The target is an iron-sulfur cluster biosynthesis family protein from Metabacillus.

Target sequence: MIQLTESAKKRLEEAPEGTVYTIPFDPGSCDIVNNVYEIKGIPDRELEEREKKLLAEGIEFIVDRNFDENFDGELVIDYSSNHLVLRNKNQIFNSRVRLSIEK

Starting binder sequence: NMAENFKSKEEIDEFLHFTVNEANRALRILKKLYKEGKISPEEFKKALEIVLKVVELGIELAEEAGGFPDMVDLFKLTRGHVEEEIRKVEQ

Predicted starting complex, target first:
């Protein structure tokens, strides 16, 4: 499940109509725990085999099928200081996630 | 005052984000190792106490520097998460 803070919702709604947001994992990490460094707003597209779509407050997300495992079933997306903050009730996944939006 | 050792508020901001993210990553790694039986409860608790000290220094720096209320909130959230894990391992 994805929850958006009011600031995150407002920021993500500024994108062109039809924008969907990808939440990828970065497999380039040498750590034993994966992390998310960027969320990219793109024009809608067909899902790849490992992908699924989630809806949060009218905003569409393309995520990996492992999303629930990777975020312990709950992700809160906040927006502060030109970055997204990804957290849940138990941890901060990344306080400085880059947001890029394609036109 | 730790803030006086930084060249700018931007440098402090960068350090605060780095620190809170590394503290949370350490917490995730430690919880995984403990769940997998690779570290003992005593080792887990000792490591959590180190993470807690780092988080408390992050709060102190963010408060002393001023202008970082969002970072103070994130560090305090992290402190609560680490403290909860310490309580759980102590019972």
């Amino acid at each position: 499940m994805i929850q958006l803070t009011e600031s995150a919702k407002k920021r993500l709604e500024e994108a062109p109509e039809g924008t969907v947001y990808t939440i990828p994992f970065d497999p380039g990490s040498c750590d034993i725990v994966n992390n998310v460094y960027e969320i990219k707003g793109i024009p809608d597209r067909e899902l790849e085999e490992r992908e699924k779509k989630l809806l949060a407050e009218g905003i569409e997300f393309i995520v990996d099928r492992n999303f629930d495992e990777n975020f312990d079933g709950e992700l809160v997306i906040d927006y502060s200081s030109n970055h997204l903050v990804l957290r849940n009730k138990n941890q901060i996944f990344n306080s400085r996630v880059r947001l890029s939006i394609e036109k | 005052n730790m803030a006086e050792n930084f060249k700018s508020k931007e440098e402090i901001d960068e350090f605060l984000h780095f620190t809170v993210n590394e503290a949370n990553r350490a917490l995730r790694i430690l919880k995984k190792l403990y769940k997998e039986g690779k570290i003992s409860p005593e080792e887990f608790k000792k490591a959590l106490e180190i993470v807690l000290k780092v988080v408390e220094l992050g709060i102190e720096l963010a408060e002393e520097a001023g202008g970082f209320p969002d970072m103070v909130d994130l560090f305090k959230l992290t402190r609560g998460h680490v403290e909860e894990e310490i309580r759980k391992v102590e019972q």

Every structure and outcome here is a computational prediction, with no experimental measurement behind it.

## Round 1: I29F

The replacement I29F, in the binder's first helix, ranks about level with the starting sequence, which remains the parent. Neither isoleucine nor phenylalanine keeps a steady contact with the target, so the larger ring seems to add nothing useful.

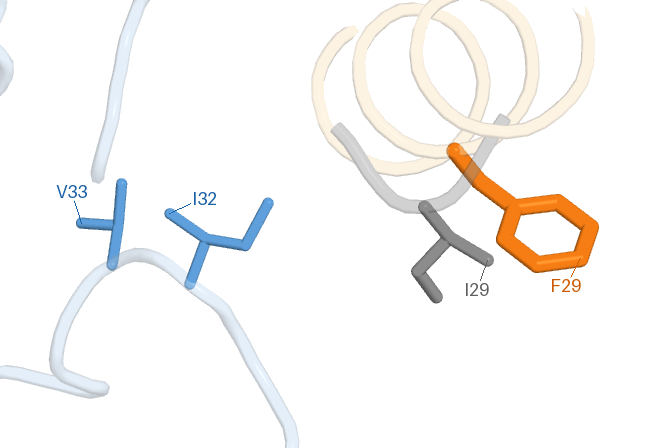
I29F near target Ile32 and Val33, with the old side chain in gray, the new one in orange and target residues in blue. These views use one predicted model apiece and draw its polar contacts as dashes; only those that persist from model to model count as bonds in the text.

## Round 2: N21Y and N24I

With N21Y and N24I in helix 1, the design ranks far lower and is dropped. In the parent, Asn21 hydrogen bonds to target Ser95, including its backbone, while Asn24 rests against target Ile92 and bonds to its backbone. The variant cannot be placed reliably on the target. Losing these small polar amides is a plausible cause, though the two effects cannot be separated.

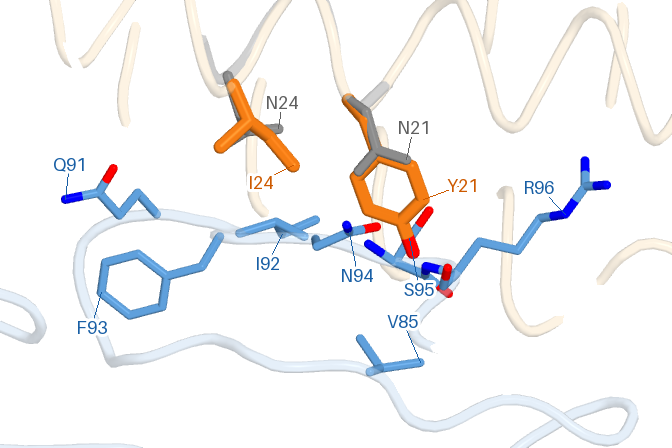
N21Y and N24I laid onto the parent's pose, near target Ile92, Phe93, Asn94 and Ser95.

## Round 3: K32S

K32S leaves the ranking essentially unchanged, and the parent sequence stays. Lys32 in helix 1 only grazes target Ile32, and serine makes no lasting contact, so there is apparently little to lose.

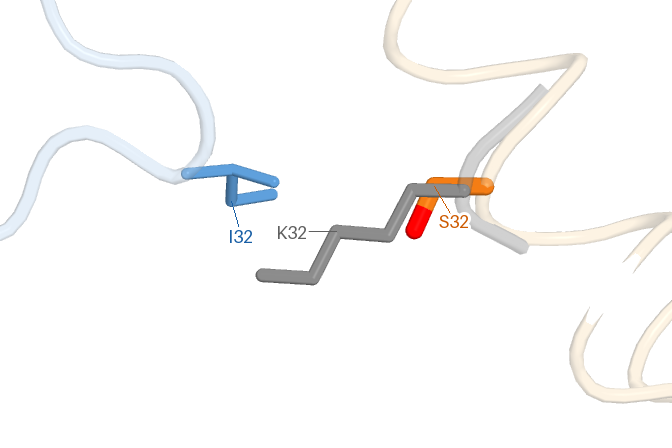
K32S beside target Ile32.

## Round 4: H17D and E49K

Together, H17D and E49K are predicted to bind worse, and neither is kept. His17 in helix 1 hydrogen bonds to target Ser95 and lies against Ser95 and Arg96, whereas Glu49 in helix 2 has no stable contact. The variant's binding position is uncertain, but the old contacts make the loss of histidine the likelier cause.

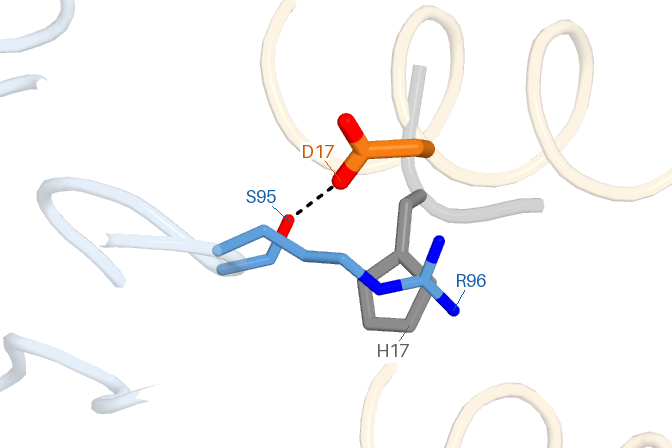
H17D with target Ser95 and Arg96.

## Round 5: E14D

E14D ranks higher and becomes the parent sequence. Glu14 in helix 1 only brushes target Arg96, while Asp14 forms a salt bridge with it. The charge is the same, so the gain probably comes from geometry: a side chain shorter by one methylene seems to hold its carboxylate where the arginine can use it.

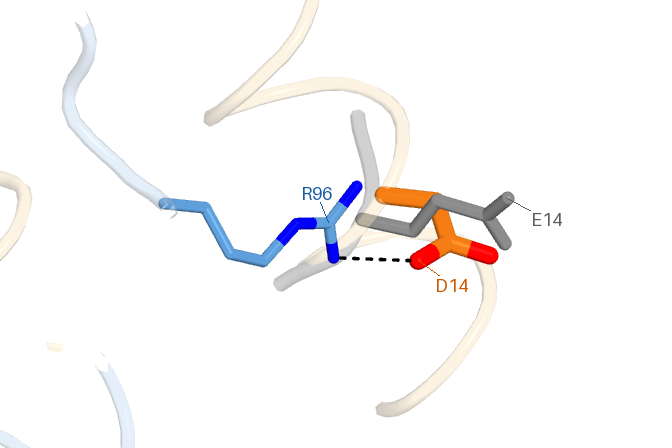
E14D beside target Arg96.

## Round 6: N5L

N5L makes no appreciable difference to the ranking and is not carried forward. The position lies in a binder loop, where neither asparagine nor leucine steadily engages the target.

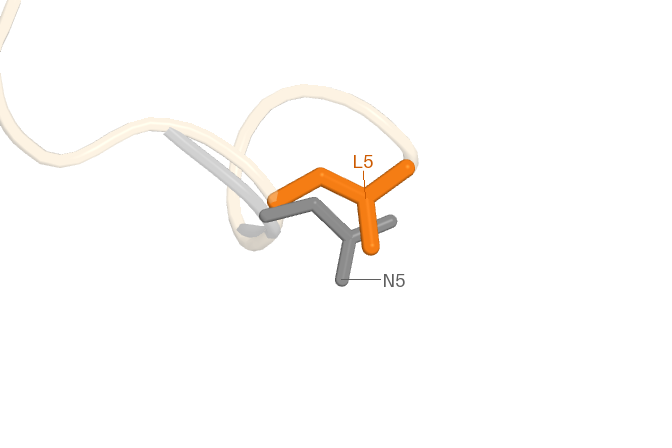
N5L, with no target residue close enough to draw.

## Round 7: H17Q

The replacement H17Q is predicted to bind far worse, so histidine stays. The parent's His17 bonds to target Ser95 and packs against Ser95 and Arg96, but with glutamine no dependable binding arrangement emerges. Glutamine can also form hydrogen bonds, which suggests that the shape and packing of the flat imidazole ring matter too.

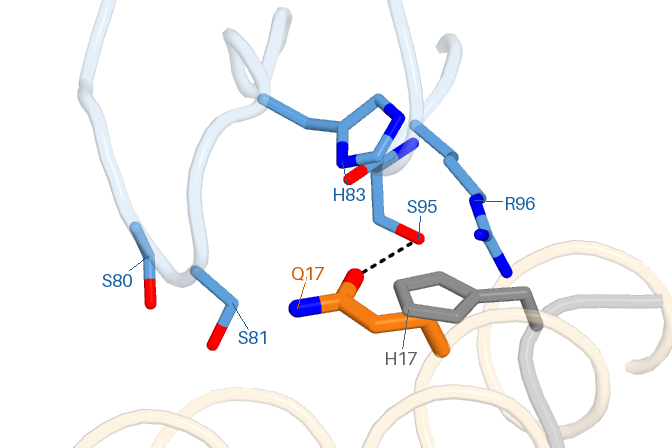
H17Q among target Ser80, Ser81, His83, Ser95 and Arg96.

## Round 8: D14P and K32E

Combining D14P with K32E ranks far lower, leaving the parent in place. Pro14 loses the salt bridge to target Arg96 and, lacking a backbone NH, may also disturb helix 1. Binder position 32 has no steady contact before or after, although its charge reversal could contribute.

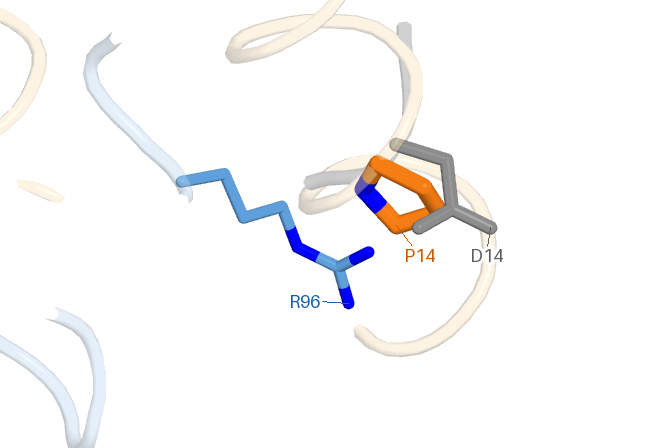
D14P beside target Arg96.

## Round 9: H17D and K46E

The pair H17D and K46E ranks far below the parent and is discarded. Lys46 in helix 2 has no regular target partner, and the variant has no reliable placement. Aspartate probably cannot reproduce the histidine's packing on target Ser95 and Arg96, even though its charge complements the arginine.

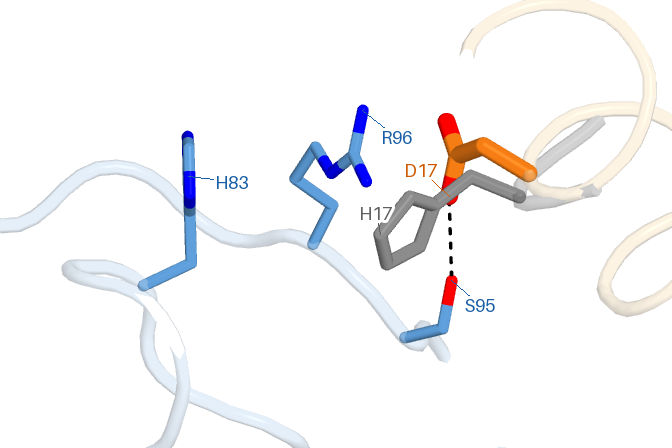
H17D near target His83, Ser95 and Arg96.

## Round 10: N24Q and R25Q

With N24Q and R25Q, the design is predicted to bind better, and both enter the parent sequence. Gln24 keeps the packing and backbone hydrogen bond at target Ile92, and its longer side chain also reaches Gln91. Arg25, which paired with target Asp31 at the start, only skims Tyr37 in this parent, and Gln25 just brushes target Ile32.

Elsewhere, binder Arg28 stops packing against target Gln91, and binder His81 against Lys89. The extra reach of Gln24 may explain the gain, but neither replacement is tested alone.

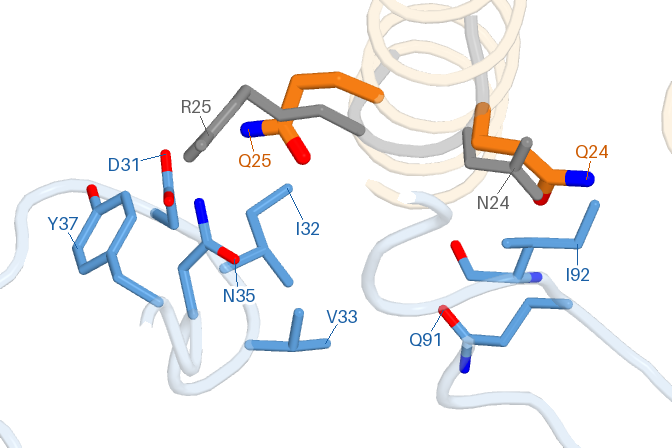
N24Q and R25Q with target residues including Asp31, Ile32, Tyr37, Gln91 and Ile92.

## Round 11: H17D and Q24N

H17D with Q24N ranks far lower, and the parent is retained. The replacements remove the ring lying on target Ser95 and Arg96 and shorten the amide that reaches target Gln91, leaving no trustworthy pose. Earlier parents tolerated Asn24, so suspicion falls mainly on Asp17.

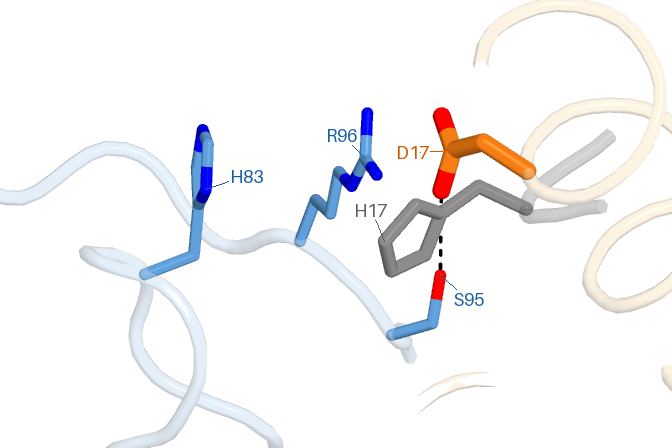
H17D alongside target His83, Ser95 and Arg96.

## Round 12: L27R

L27R ranks about the same as the parent and is not adopted. Leu27 in helix 1 has no steady contact, while arginine hydrogen bonds to the backbone of target Asn90. However, binder Gln24 loses its bond to the Ile92 backbone, so gain and loss may cancel.

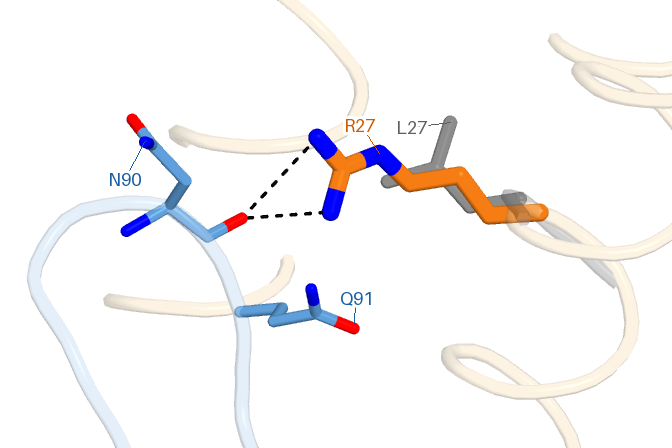
L27R near target Asn90 and Gln91.

## Round 13: D14Y

D14Y is predicted to bind worse, so Asp14 stays. The salt bridge to target Arg96 gives way to a glancing touch from the uncharged tyrosine. Binder Gln25 gains packing against target Val33, apparently too little to compensate.

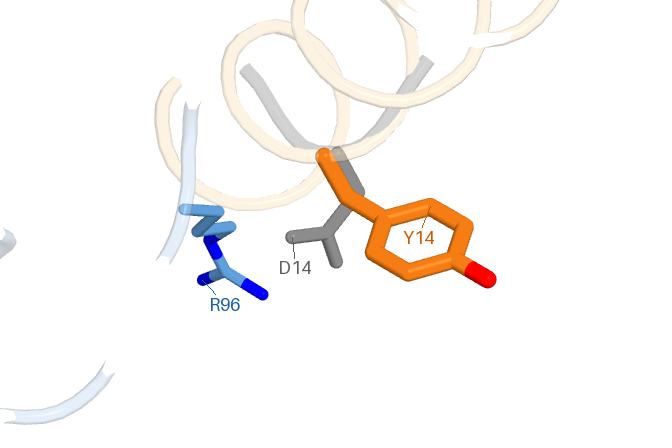
D14Y beside target Arg96.

## Round 14: D14S and D70L

The variant carrying D14S and D70L ranks far lower and is set aside. Serine lacks the charge that pairs Asp14 with target Arg96, and leucine cannot make the hydrogen bond from Asp70, in helix 3, to target Ser80. Either loss could matter, and the modelled complex is too uncertain to distinguish them.

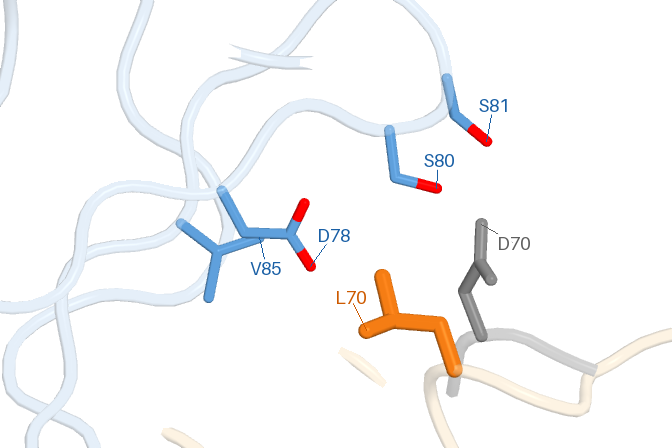
D70L near target Asp78, Ser80, Ser81 and Val85.

## Round 15: D70Q and H81S

Making D70Q and H81S in helix 3 lowers the ranking, so the parent stands. Gln70 preserves the hydrogen bond to target Ser80. Binder His81 bonds to the backbone of target Lys89 and Asn90 and packs against Asn90 and Gln91, but serine retains only the Asn90 bond. Binder Ile29 also loses its packing on target Ile32. The contacts point toward H81S, without excluding a cost from losing the charge at position 70.

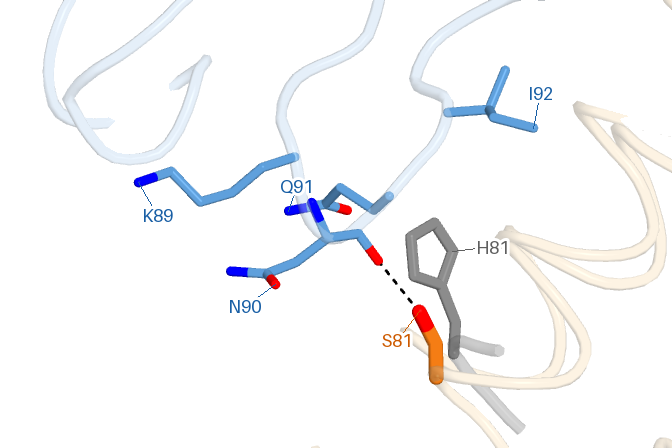
H81S with target Lys89, Asn90, Gln91 and Ile92.

## Round 16: R28I and I29L

R28I plus I29L is predicted to bind far worse and is not kept. In the parent's helix 1, Arg28 lies against target Val33 and hydrogen bonds to Gln91 and the Ile92 backbone, while Ile29 rests on target Ile32. The variant finds no convincing pose. Isoleucine has neither arginine's reach nor its side-chain donors, a likely explanation, though Leu29 may share the cost.

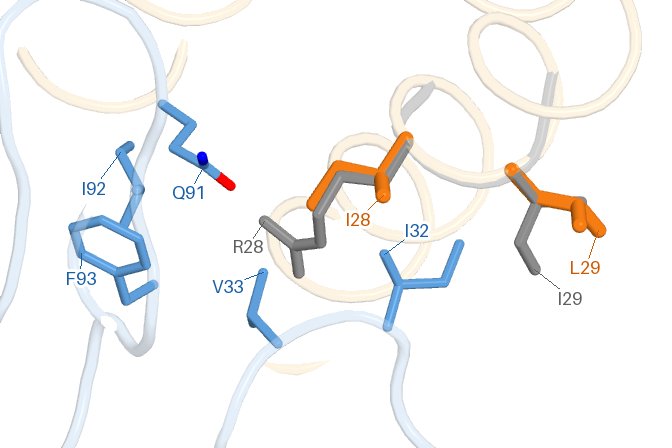
R28I and I29L laid onto the parent's pose, near target Ile32, Val33, Gln91 and Ile92.

## Round 17: L27R and L77M

L27R together with L77M ranks higher, giving a new parent sequence. Arg27 again bonds to the backbone of target Asn90 as Gln24 loses its bond to Ile92. In helix 3, Leu77 hardly reaches target Arg87, whereas the longer, flexible methionine packs against it. Since L27R alone made no difference on the same parent, Met77 appears to supply the gain, by itself or in concert with Arg27.

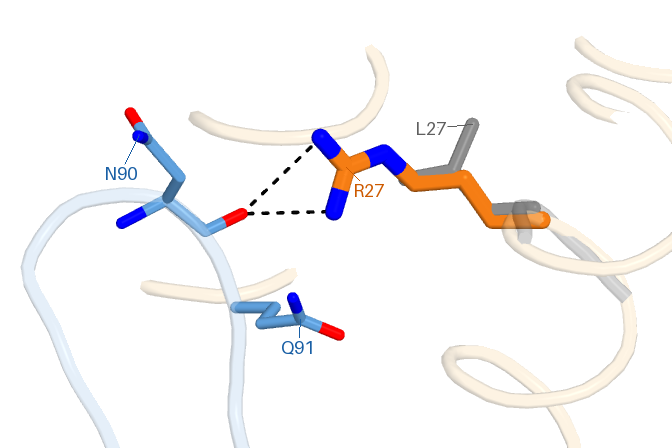
L27R beside target Asn90 and Gln91.

## Round 18: K9R

K9R ranks on a par with the parent, which is kept. This helix 1 position stays positively charged, and neither side chain holds a contact with the target.

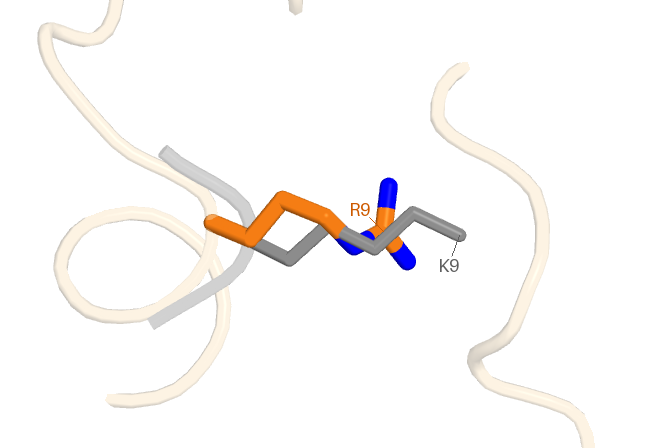
K9R, with no target residue near enough to show.

## What the predictions favor

The best design carries E14D, N24Q, R25Q, L27R and L77M. It ranks far higher than the start, and its interface is predicted with confidence.

Final binder sequence: NMAENFKSKEEIDDFLHFTVNEAQQARRILKKLYKEGKISPEEFKKALEIVLKVVELGIELAEEAGGFPDMVDLFKMTRGHVEEEIRKVEQ

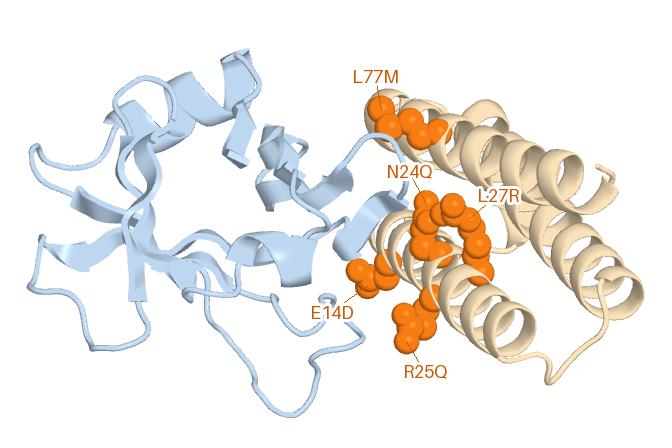
The final complex, with the target in pale blue, the binder in pale orange and side chains that differ from the start as orange spheres.

The predictions favor a polar helix 1 that follows the target from Asn90 to Arg96. The clearest preferences are histidine at binder position 17, against target Ser95 and Arg96, and a short acidic side chain at 14, which joins binder Asp13 in pairing with Arg96. Evidence from paired replacements supports amides at 21 and 24 and arginine at 28, which meet target Ser95, Ile92 and Gln91. Binder Arg27 bonds to target Asn90 and Lys32 ends up paired with target Asp31, although single replacements at these positions left earlier rankings about level.

On helix 3, the favored pattern is a hydrogen-bonding residue at 70 for target Ser80, methionine at 77 against target Arg87, and histidine at 81 for the target's Lys89 to Gln91 stretch. Binder Leu74, never varied, adds hydrophobic packing on target Val85 and Ile92.

The predictions argue against replacing His17 or removing the charge at 14 and, less directly, against shrinking His81 or putting hydrophobic residues at 21, 24, 28 or 70. Single replacements that make no target contact, such as those at binder positions 5 and 9, offer little expected benefit.